# Minibinder design against an L,D-TPase catalytic domain-containing protein from Mycobacteriaceae

Target sequence: MPTGPVAGQNPEPFIGQPPFVPPTFVPVSGSTVGVAQPIIINFARPIADQAMAEQAIHISSTPPVPGKFYWMTPSQVRWRPINFWPAHTAVHIDAAGTISDFYIGDALVATADDATHTMTVTRNGTVEKTIPMSMGMSAGGHQTPNGTYYVLDKKAKVVMDSSTYGVPVNSAYGYKIDVENAVMFDNSGDFVHSAPWSVADQGKRNVSHGCINISPANAKWFFDNFGTGDPIVVKNSSGGTYSKNDGSNDWQL

Starting binder sequence: MSVREKMIEALEDMVEEDNKLMDIMYDEKDEVLEYITQDEHDKIVYRLYVMKMKMGQVLYKLR

The two are predicted to dock like this:
């Protein structure tokens, strides 16, 4: 047994009186998720003594990695590794006797680089695909902020509505349109999605309102290959740093 | 040519011209701003994007 601590981990079973009723977990037990997935622990009631609750939650993994607790609300704590999970990590949670286990898949990472207007996908460190893309435009301050995001949800179809950007749908240049193969990467409603109308802009310039526009073929591929917890890293954007407290800013904390 | 075919051809030509103007507005922005304001530039860029979106929806239905 290693005697040097892996910061934030405890491989020993919980022993003693549980200080909370059984919590629920994201990801659910038995899941396989991406390398950026945090452990999310939801309590039935607000926790008064957060330090005591943390001591009752034993996180361990194979291989072990350093990580940290952070509280999103009085009733939700999270744990993430300091750096992305290693590919194929087995993660064990003992939350005061309530057990959950989940697994990390391949290190499937999308890097959206605004210096090149391409999104490069690596799988376990090897470039698998380079995708021309268009992100948020400077006009009106819609630039996509730099930072580490991760896949939260996927929708075969989602509605894009111009009123969310201050342009009424019924105005001359308003729109309300279904987009396909949408992969959500923040709780503010940014998606990687199919954008057949902007293919000529992809790889050249930013024309969206924050989403990552890619071709229909690339969007289908991305939708089929990316899943919950797979990271999307935005860099070299003129939109500053992702700092919004939207419940999905884990890697900014 | 059918009406469908005439619409497709015209819409494709309009998309091509929209893209040419987008190239100018982005690639030659500093020179463009000698003739129009930043606000006018930003409005044109937004409108070109929306117009391609709307023409693309019609093209999708026709093809």
């Amino acid at each position: 047994m290693p005697t040097g601590p892996v910061a934030g981990q405890n491989p020993e079973p919980f022993i003693g009186q549980p200080p909370f009723v059984p919590p629920t977990f994201v990801p659910v037990s038995g899941s396989t998720v991406g390398v950026a997935q945090p452990i999310i622990i939801n309590f039935a009631r607000p926790i008064a003594d957060q330090a005591m609750a943390e001591q009752a939650i034993h996180i361990s993994s194979t291989p072990p990695v350093p990580g940290k607790f952070y509280w999103m609300t009085p009733s939700q704590v999270r744990w993430r590794p300091i750096n992305f999970w290693p590919a194929h990590t087995a993660v064990h949670i003992d939350a005061a006797g309530t057990i959950s286990d989940f697994y990390i898949g391949d290190a499937l990472v999308a890097t959206a680089d605004d210096a090149t207007h391409t999104m490069t996908v690596t799988r376990n460190g090897t470039v698998e695909k380079t995708i021309p893309m268009s992100m948020g435009m400077s006009a009106g301050g819609h630039q996509t902020p730099n930072g580490t995001y991760y896949v939260l949800d996927k929708k075969a179809k989602v509605v894009m509505d111009s009123s969310t950007y201050g342009v009424p749908v019924n105005s001359a240049y308003g729109y309300k349109i279904d987009v396909e193969n949408a992969v959500m990467f923040d709780n503010s409603g940014d998606f990687v999605h199919s954008a057949p109308w902007s293919v000529a802009d992809q790889g050249k310039r930013n024309v969206s309102h924050g989403c990552i526009n890619i071709s229909p073929a690339n969007a289908k591929w991305f939708f089929d290959n990316f899943g919950t917890g797979d990271p999307i890293v935005v860099k070299n954007s003129s939109g500053g740093t992702y700092s919004k407290n939207d419940g999905s800013n884990d890697w900014q904390l | 040519m059918s009406v469908r075919e005439k619409m497709i051809e015209a819409l494709e030509d309009m998309v091509e011209e929209d893209n040419k103007l987008m190239d100018i507005m982005y690639d030659e922005k500093d020179e463009v701003l000698e003739y129009i304001t930043q606000d006018e530039h930003d409005k044109i860029v937004y409108r070109l994007y929306v117009m391609k979106m709307k023409m693309g929806q019609v093209l999708y239905k026709l093809r």

All structures and binding outcomes here are computed predictions, not measurements.

## D23N and Y49R

The starting design is the first baseline. Its D23, on helix 1, forms salt bridges with target K204 and R205, while Y49, on helix 2, hydrogen bonds to target W197 and N213 and packs against W197 and V207. D23N with Y49R is predicted to impair binding severely, and the baseline stays. No reliable pose emerges; arginine may be ill suited to the largely nonpolar surroundings of the tyrosine ring.

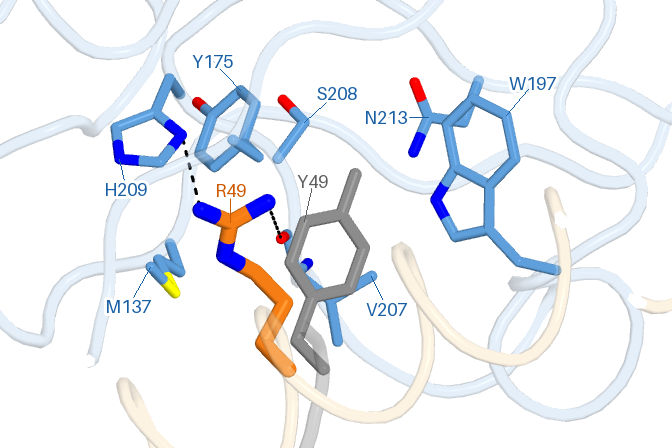
Y49R near target W197, V207 and N213, with the old side chain gray, the new one orange and target residues blue. The close-ups each come from a single predicted structure, whose polar contacts are dashed; some don't hold up in repeat predictions, and the text doesn't count them.

## M22Y and Q57A

Binder M22 grazes target D201, R205 and V207, and Q57 rests on target I177. Substituting tyrosine and alanine, respectively, is predicted to impair binding greatly, so neither is kept. The binder cannot be placed with confidence. Crowding at 22 or lost packing at 57 could be responsible.

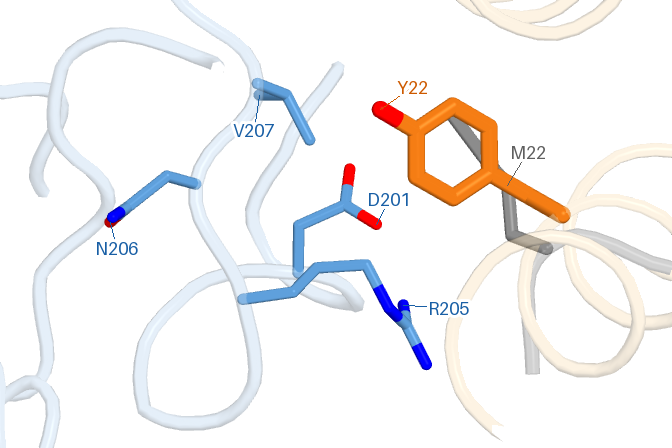
M22Y beside target D201, R205, N206 and V207.

## Y46F and V50M

On helix 2, Y46 contacts target V167, Y173 and H209 and hydrogen bonds to the Y173 backbone; V50 lies against target Y173 and Y175. The Y46F and V50M pair is predicted to impair binding and is dropped. F46 touches target M137 and H209, and M50 retains only Y175. Methionine may fit less neatly than valine, though the substitutions cannot be separated.

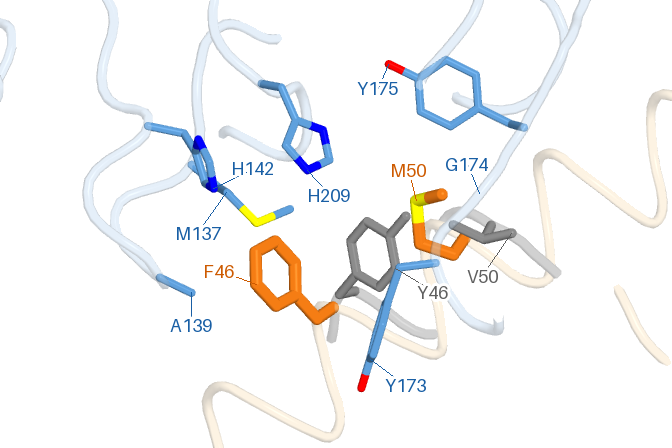
Y46F and V50M with target M137, Y173, Y175 and H209.

## D23G and M53I

D23G removes the binder's salt bridges to target K204 and R205, and M53I alters a side chain nestled among target Y175, I177 and W197. Predicted binding is essentially unchanged, and the baseline stands. G23 scarcely reaches R205, I53 keeps the same partners, and binder Y49 adds contacts with target M137 and H209. The salt bridges seem dispensable, unless the other changes offset their loss.

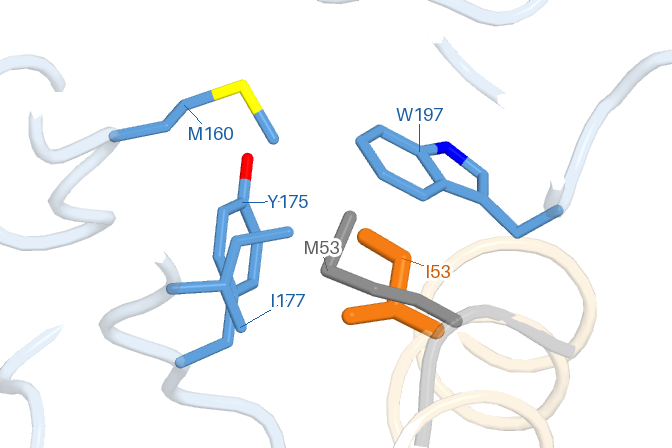
M53I among target M160, Y175, I177 and W197.

## N19I and V50W

Binder N19 sits against target A200, and V50 against target Y173 and Y175. With isoleucine at 19 and tryptophan at 50, the trial is predicted to impair binding sharply and is discarded. There is no dependable pose, but an indole ring plausibly exceeds the room available beside the two tyrosines.

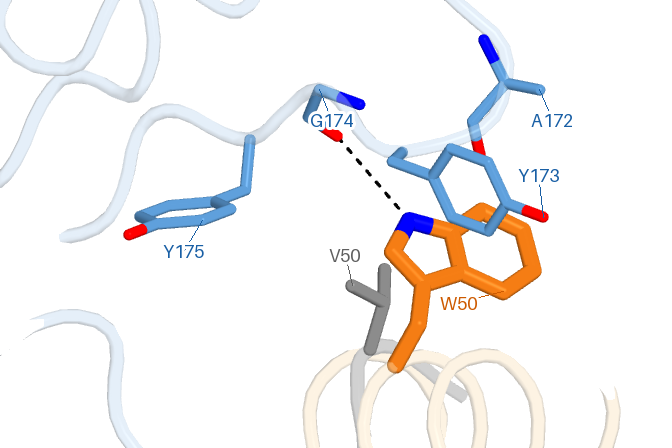
V50W next to target Y173 and Y175.

## D42Y and V50I

These substitutions enlarge binder D42, which touches target A139, and V50, which touches target Y173 and Y175. Together they are predicted to impair binding, leaving the baseline in place. Y42 spreads across target M137, A139 and G140 and hydrogen bonds to H142, while I50 contacts only Y175. The added contacts do not explain the decline; position 50 may resist even modest enlargement.

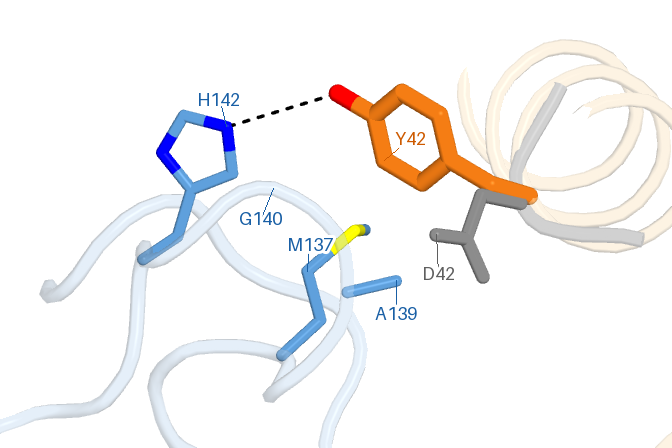
D42Y with target M137, A139, G140 and H142.

## M22Y and Y49I

M22Y replaces the binder's glancing contact near target R205, and Y49I replaces the tyrosine bonded to target W197 and N213. The combination is predicted to impair binding heavily and is set aside. No trustworthy pose results. Isoleucine cannot supply tyrosine's hydrogen bonds, but M22Y, shared with an earlier setback, is also suspect.

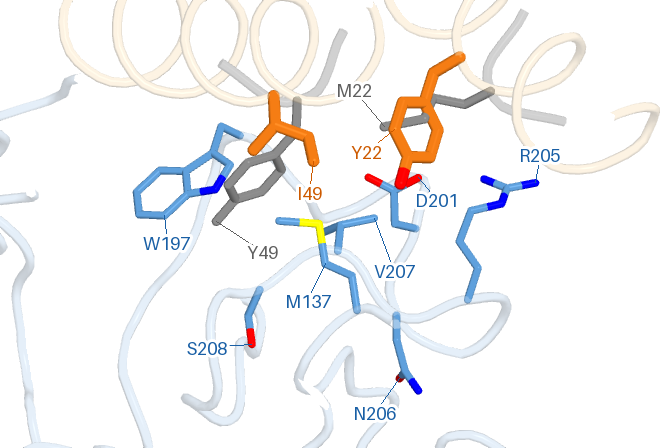
Y49I and M22Y near target W197, D201, R205 and V207.

## Y26Q and M53R

Binder Y26, on helix 1, lies along target R205, N206 and V207 and hydrogen bonds to the N206 backbone. M53 occupies the patch formed by target Y175, I177 and W197. Y26Q with M53R is predicted to impair binding drastically, and both are dropped. The pose is uncertain, but placing a charge in that hydrophobic patch is probably costly.

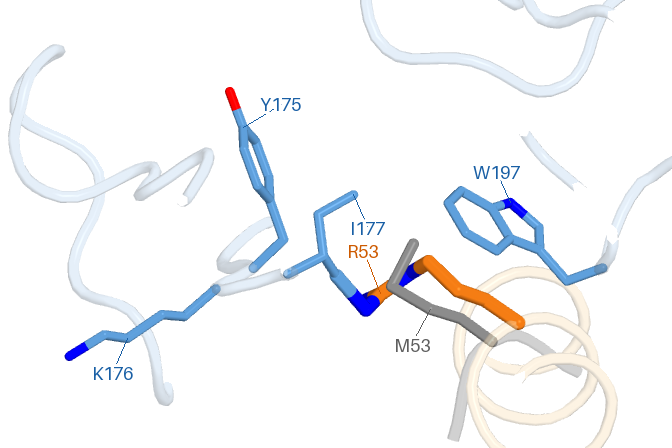
M53R with target Y175, K176, I177 and W197.

## D42G and K54A

This trial trims binder D42, next to target A139, and K54, which hydrogen bonds to the backbone of target A172 and G174. It is predicted to impair binding severely, so the baseline holds. No convincing pose forms. Alanine cannot make lysine's hydrogen bonds, and glycine may destabilize helix 2.

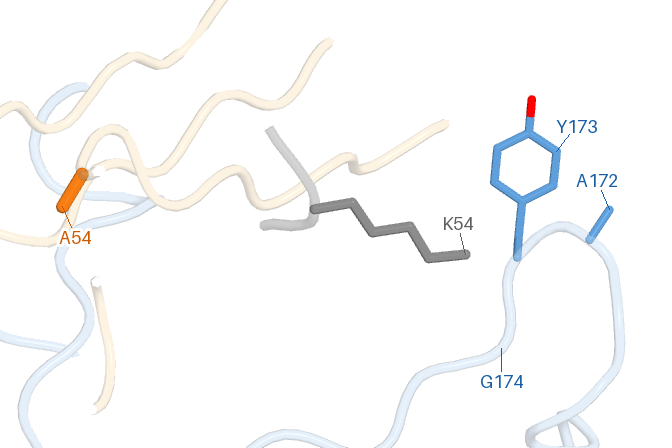
K54A near target A172, Y173 and G174, with the variant overlaid on the earlier design's pose.

## H41Y and G56F

Neither H41 nor G56, both on the binder's helix 2, has a lasting target contact. Changing them to tyrosine and phenylalanine is predicted to improve binding, and this design becomes the baseline. F56 packs against target P196 and W197, while Y41 still has no regular partner. Covering this nonpolar surface likely explains the gain, although G56F is not tested alone.

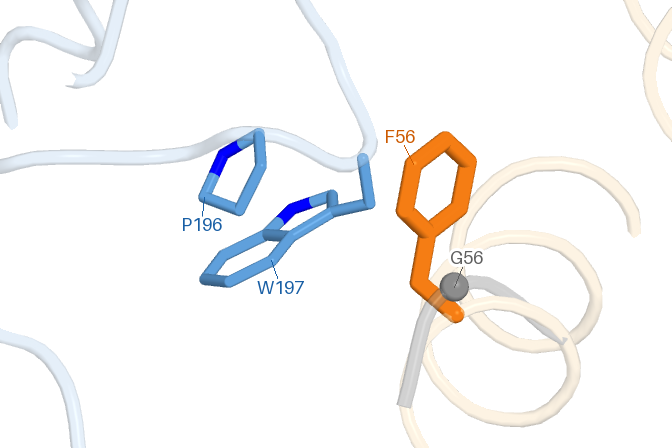
G56F beside target P196 and W197.

## R47E and M53L

Binder R47 leans on target Y173, and M53 on target Y175, I177 and W197. R47E with M53L is predicted to impair binding relative to the new baseline and is not retained. Both keep their partners, although binder Y26 loses target V207. The contacts leave the cause unclear; charge reversal and leucine's shape are both candidates.

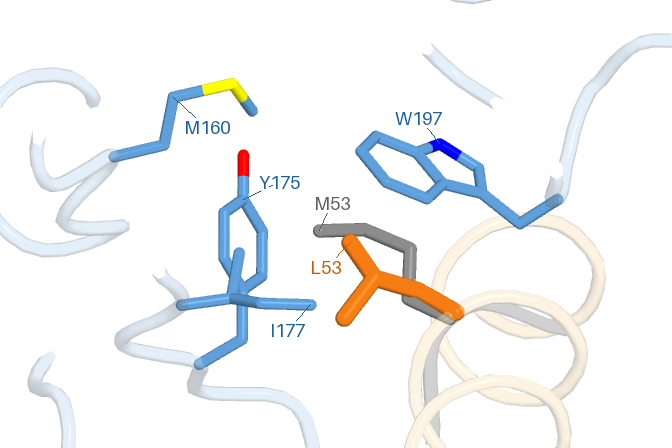
M53L among target M160, Y175, I177 and W197.

## N19P and Y49F

N19P changes the binder residue against target A200, and Y49F removes the hydroxyl from the tyrosine bonded to target W197 and N213. The pair is predicted to impair binding, so the baseline remains. P19 has no stable contact, and F49 packs on target M137, Y175 and V207 without either hydrogen bond. That loss may matter, as may proline distorting helix 1.

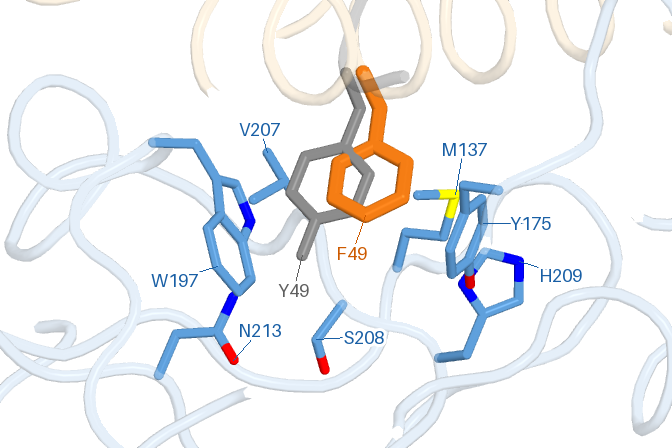
Y49F with target M137, Y175, W197, V207 and N213.

## N19D and K54S

Binder N19, beside target A200, becomes aspartate, and K54, bonded to the backbone of target A172 and G174, becomes serine. These substitutions are predicted to impair binding and are discarded. D19 sits close to target D201, suggesting charge repulsion, and S54 appears too short to reach the loop.

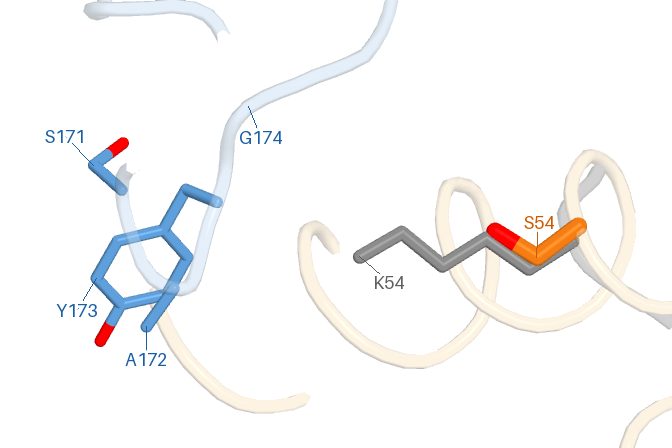
K54S near target S171, A172, Y173 and G174.

## M22N and M53W

In the current baseline, M22 packs against target R205 and M53 against target Y175, I177 and W197. Introducing M22N and M53W is predicted to impair binding greatly, and neither carries forward. N22 hydrogen bonds to target D201. W53 leaves Y175 and extends to target K176 and D178, bonding to the D178 backbone, while binder R47 and V50 lose target Y173. The larger ring may displace helix 2.

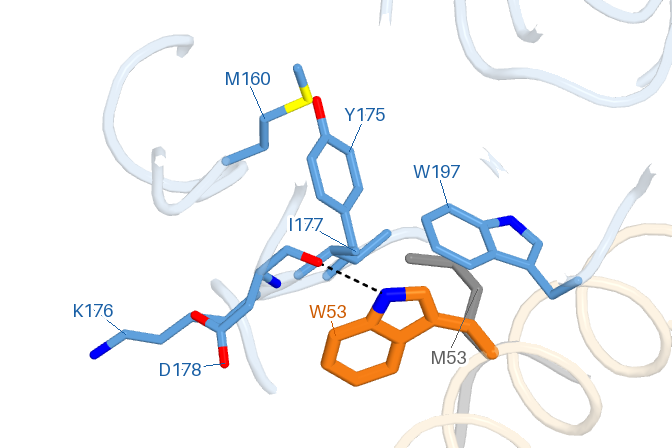
M53W with target Y175, K176, I177, D178 and W197.

## Y26Q and Y46Q

Two binder tyrosines become glutamine: Y26, along target R205, N206 and V207, and Y46, now against target Y173, Y175 and H209. The trial is predicted to impair binding, and the baseline is kept. Q26 preserves the N206 backbone bond but packs only on R205. Q46 touches target A139 and Y173 and hydrogen bonds to H142. Losing the ring's packing at 26 may contribute.

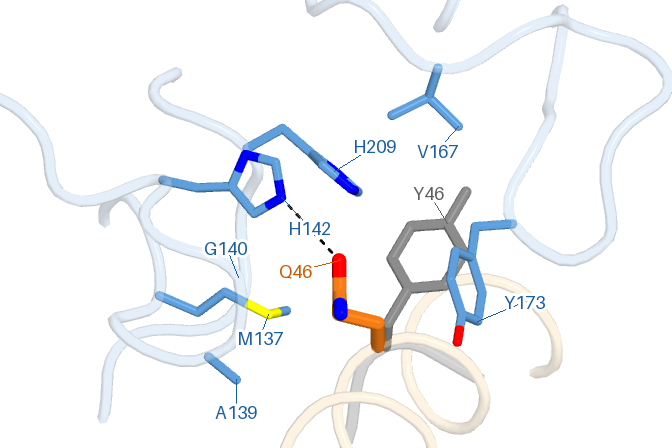
Y46Q near target A139, H142, Y173 and H209.

## D23A and Y26R

Binder D23 pairs with target K204 and R205, and Y26 covers target R205 through V207. D23A with Y26R is predicted to impair binding sharply and is dropped. A23 only brushes R205; R26 keeps the N206 backbone bond but packs on R205 alone. Since the D23G variant was tolerated, Y26R seems the likelier cause, trading an aromatic ring for a positive charge beside a basic loop.

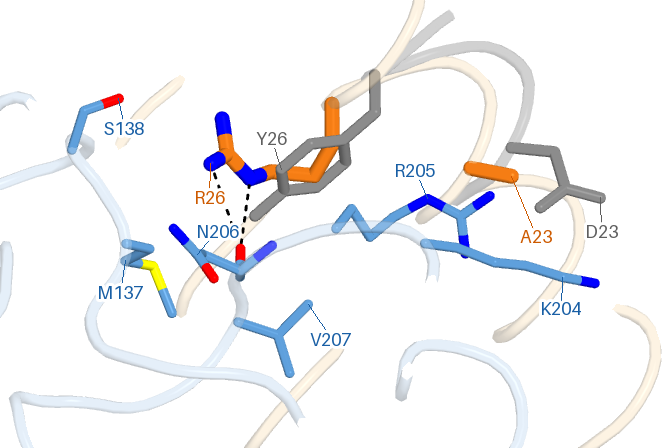
Y26R and D23A with target K204, R205, N206 and V207.

## D27E and Y46D

Binder D27, on helix 1, has no persistent target contact, while Y46 packs against target Y173, Y175 and H209 and bonds to the Y173 backbone. D27E with Y46D is predicted to improve binding, and both enter the baseline. E27 just reaches target R205. D46 touches target M137 and hydrogen bonds to H209, and binder Y49 gains target S208. A short carboxylate may suit that histidine, though neither substitution is isolated.

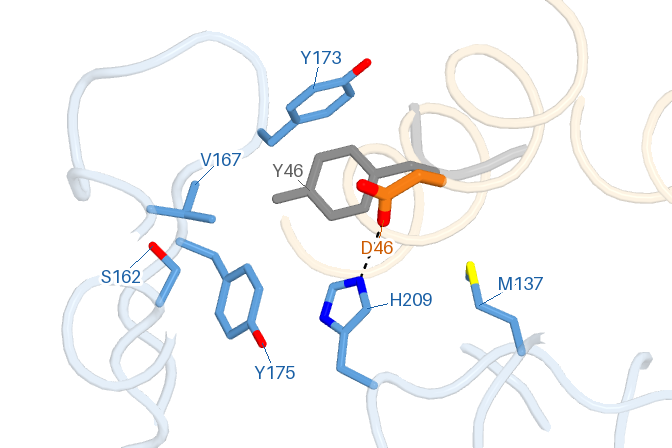
Y46D with target M137, Y173, Y175 and H209.

## Final design

The best design carries D27E, H41Y, Y46D and G56F. It is predicted to improve binding greatly over the start, with a confidently modelled interface.

Final binder sequence: MSVREKMIEALEDMVEEDNKLMDIMYEEKDEVLEYITQDEYDKIVDRLYVMKMKMFQVLYKLR

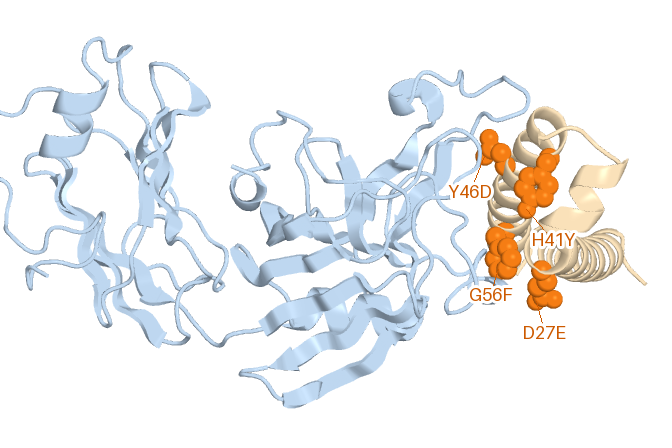
The final complex, with the target pale blue, the binder pale orange and side chains that differ from the start as orange spheres.

## What the target wants

Because substitutions come in pairs, these preferences are inferences. On binder helix 2, the predictions favor tyrosine at 49 for packing and hydrogen bonds to target W197 and N213, compact valine at 50 against Y175, and methionine or isoleucine at 53 among Y175, I177 and W197. They also favor phenylalanine at 56 over target P196 and W197, lysine at 54 reaching the G174 backbone, and aspartate at 46 beside H209. Binder K52 keeps a salt bridge to target D201, but is untested.

On helix 1, the predictions favor tyrosine at 26 along target R205 through V207, while the salt bridges from binder D23 appear less essential. They disfavor enlarging binder position 50, arginine at 26, 49 or 53, tryptophan at 53, tyrosine at 22, shortening K54, and an acid at 19 near target D201.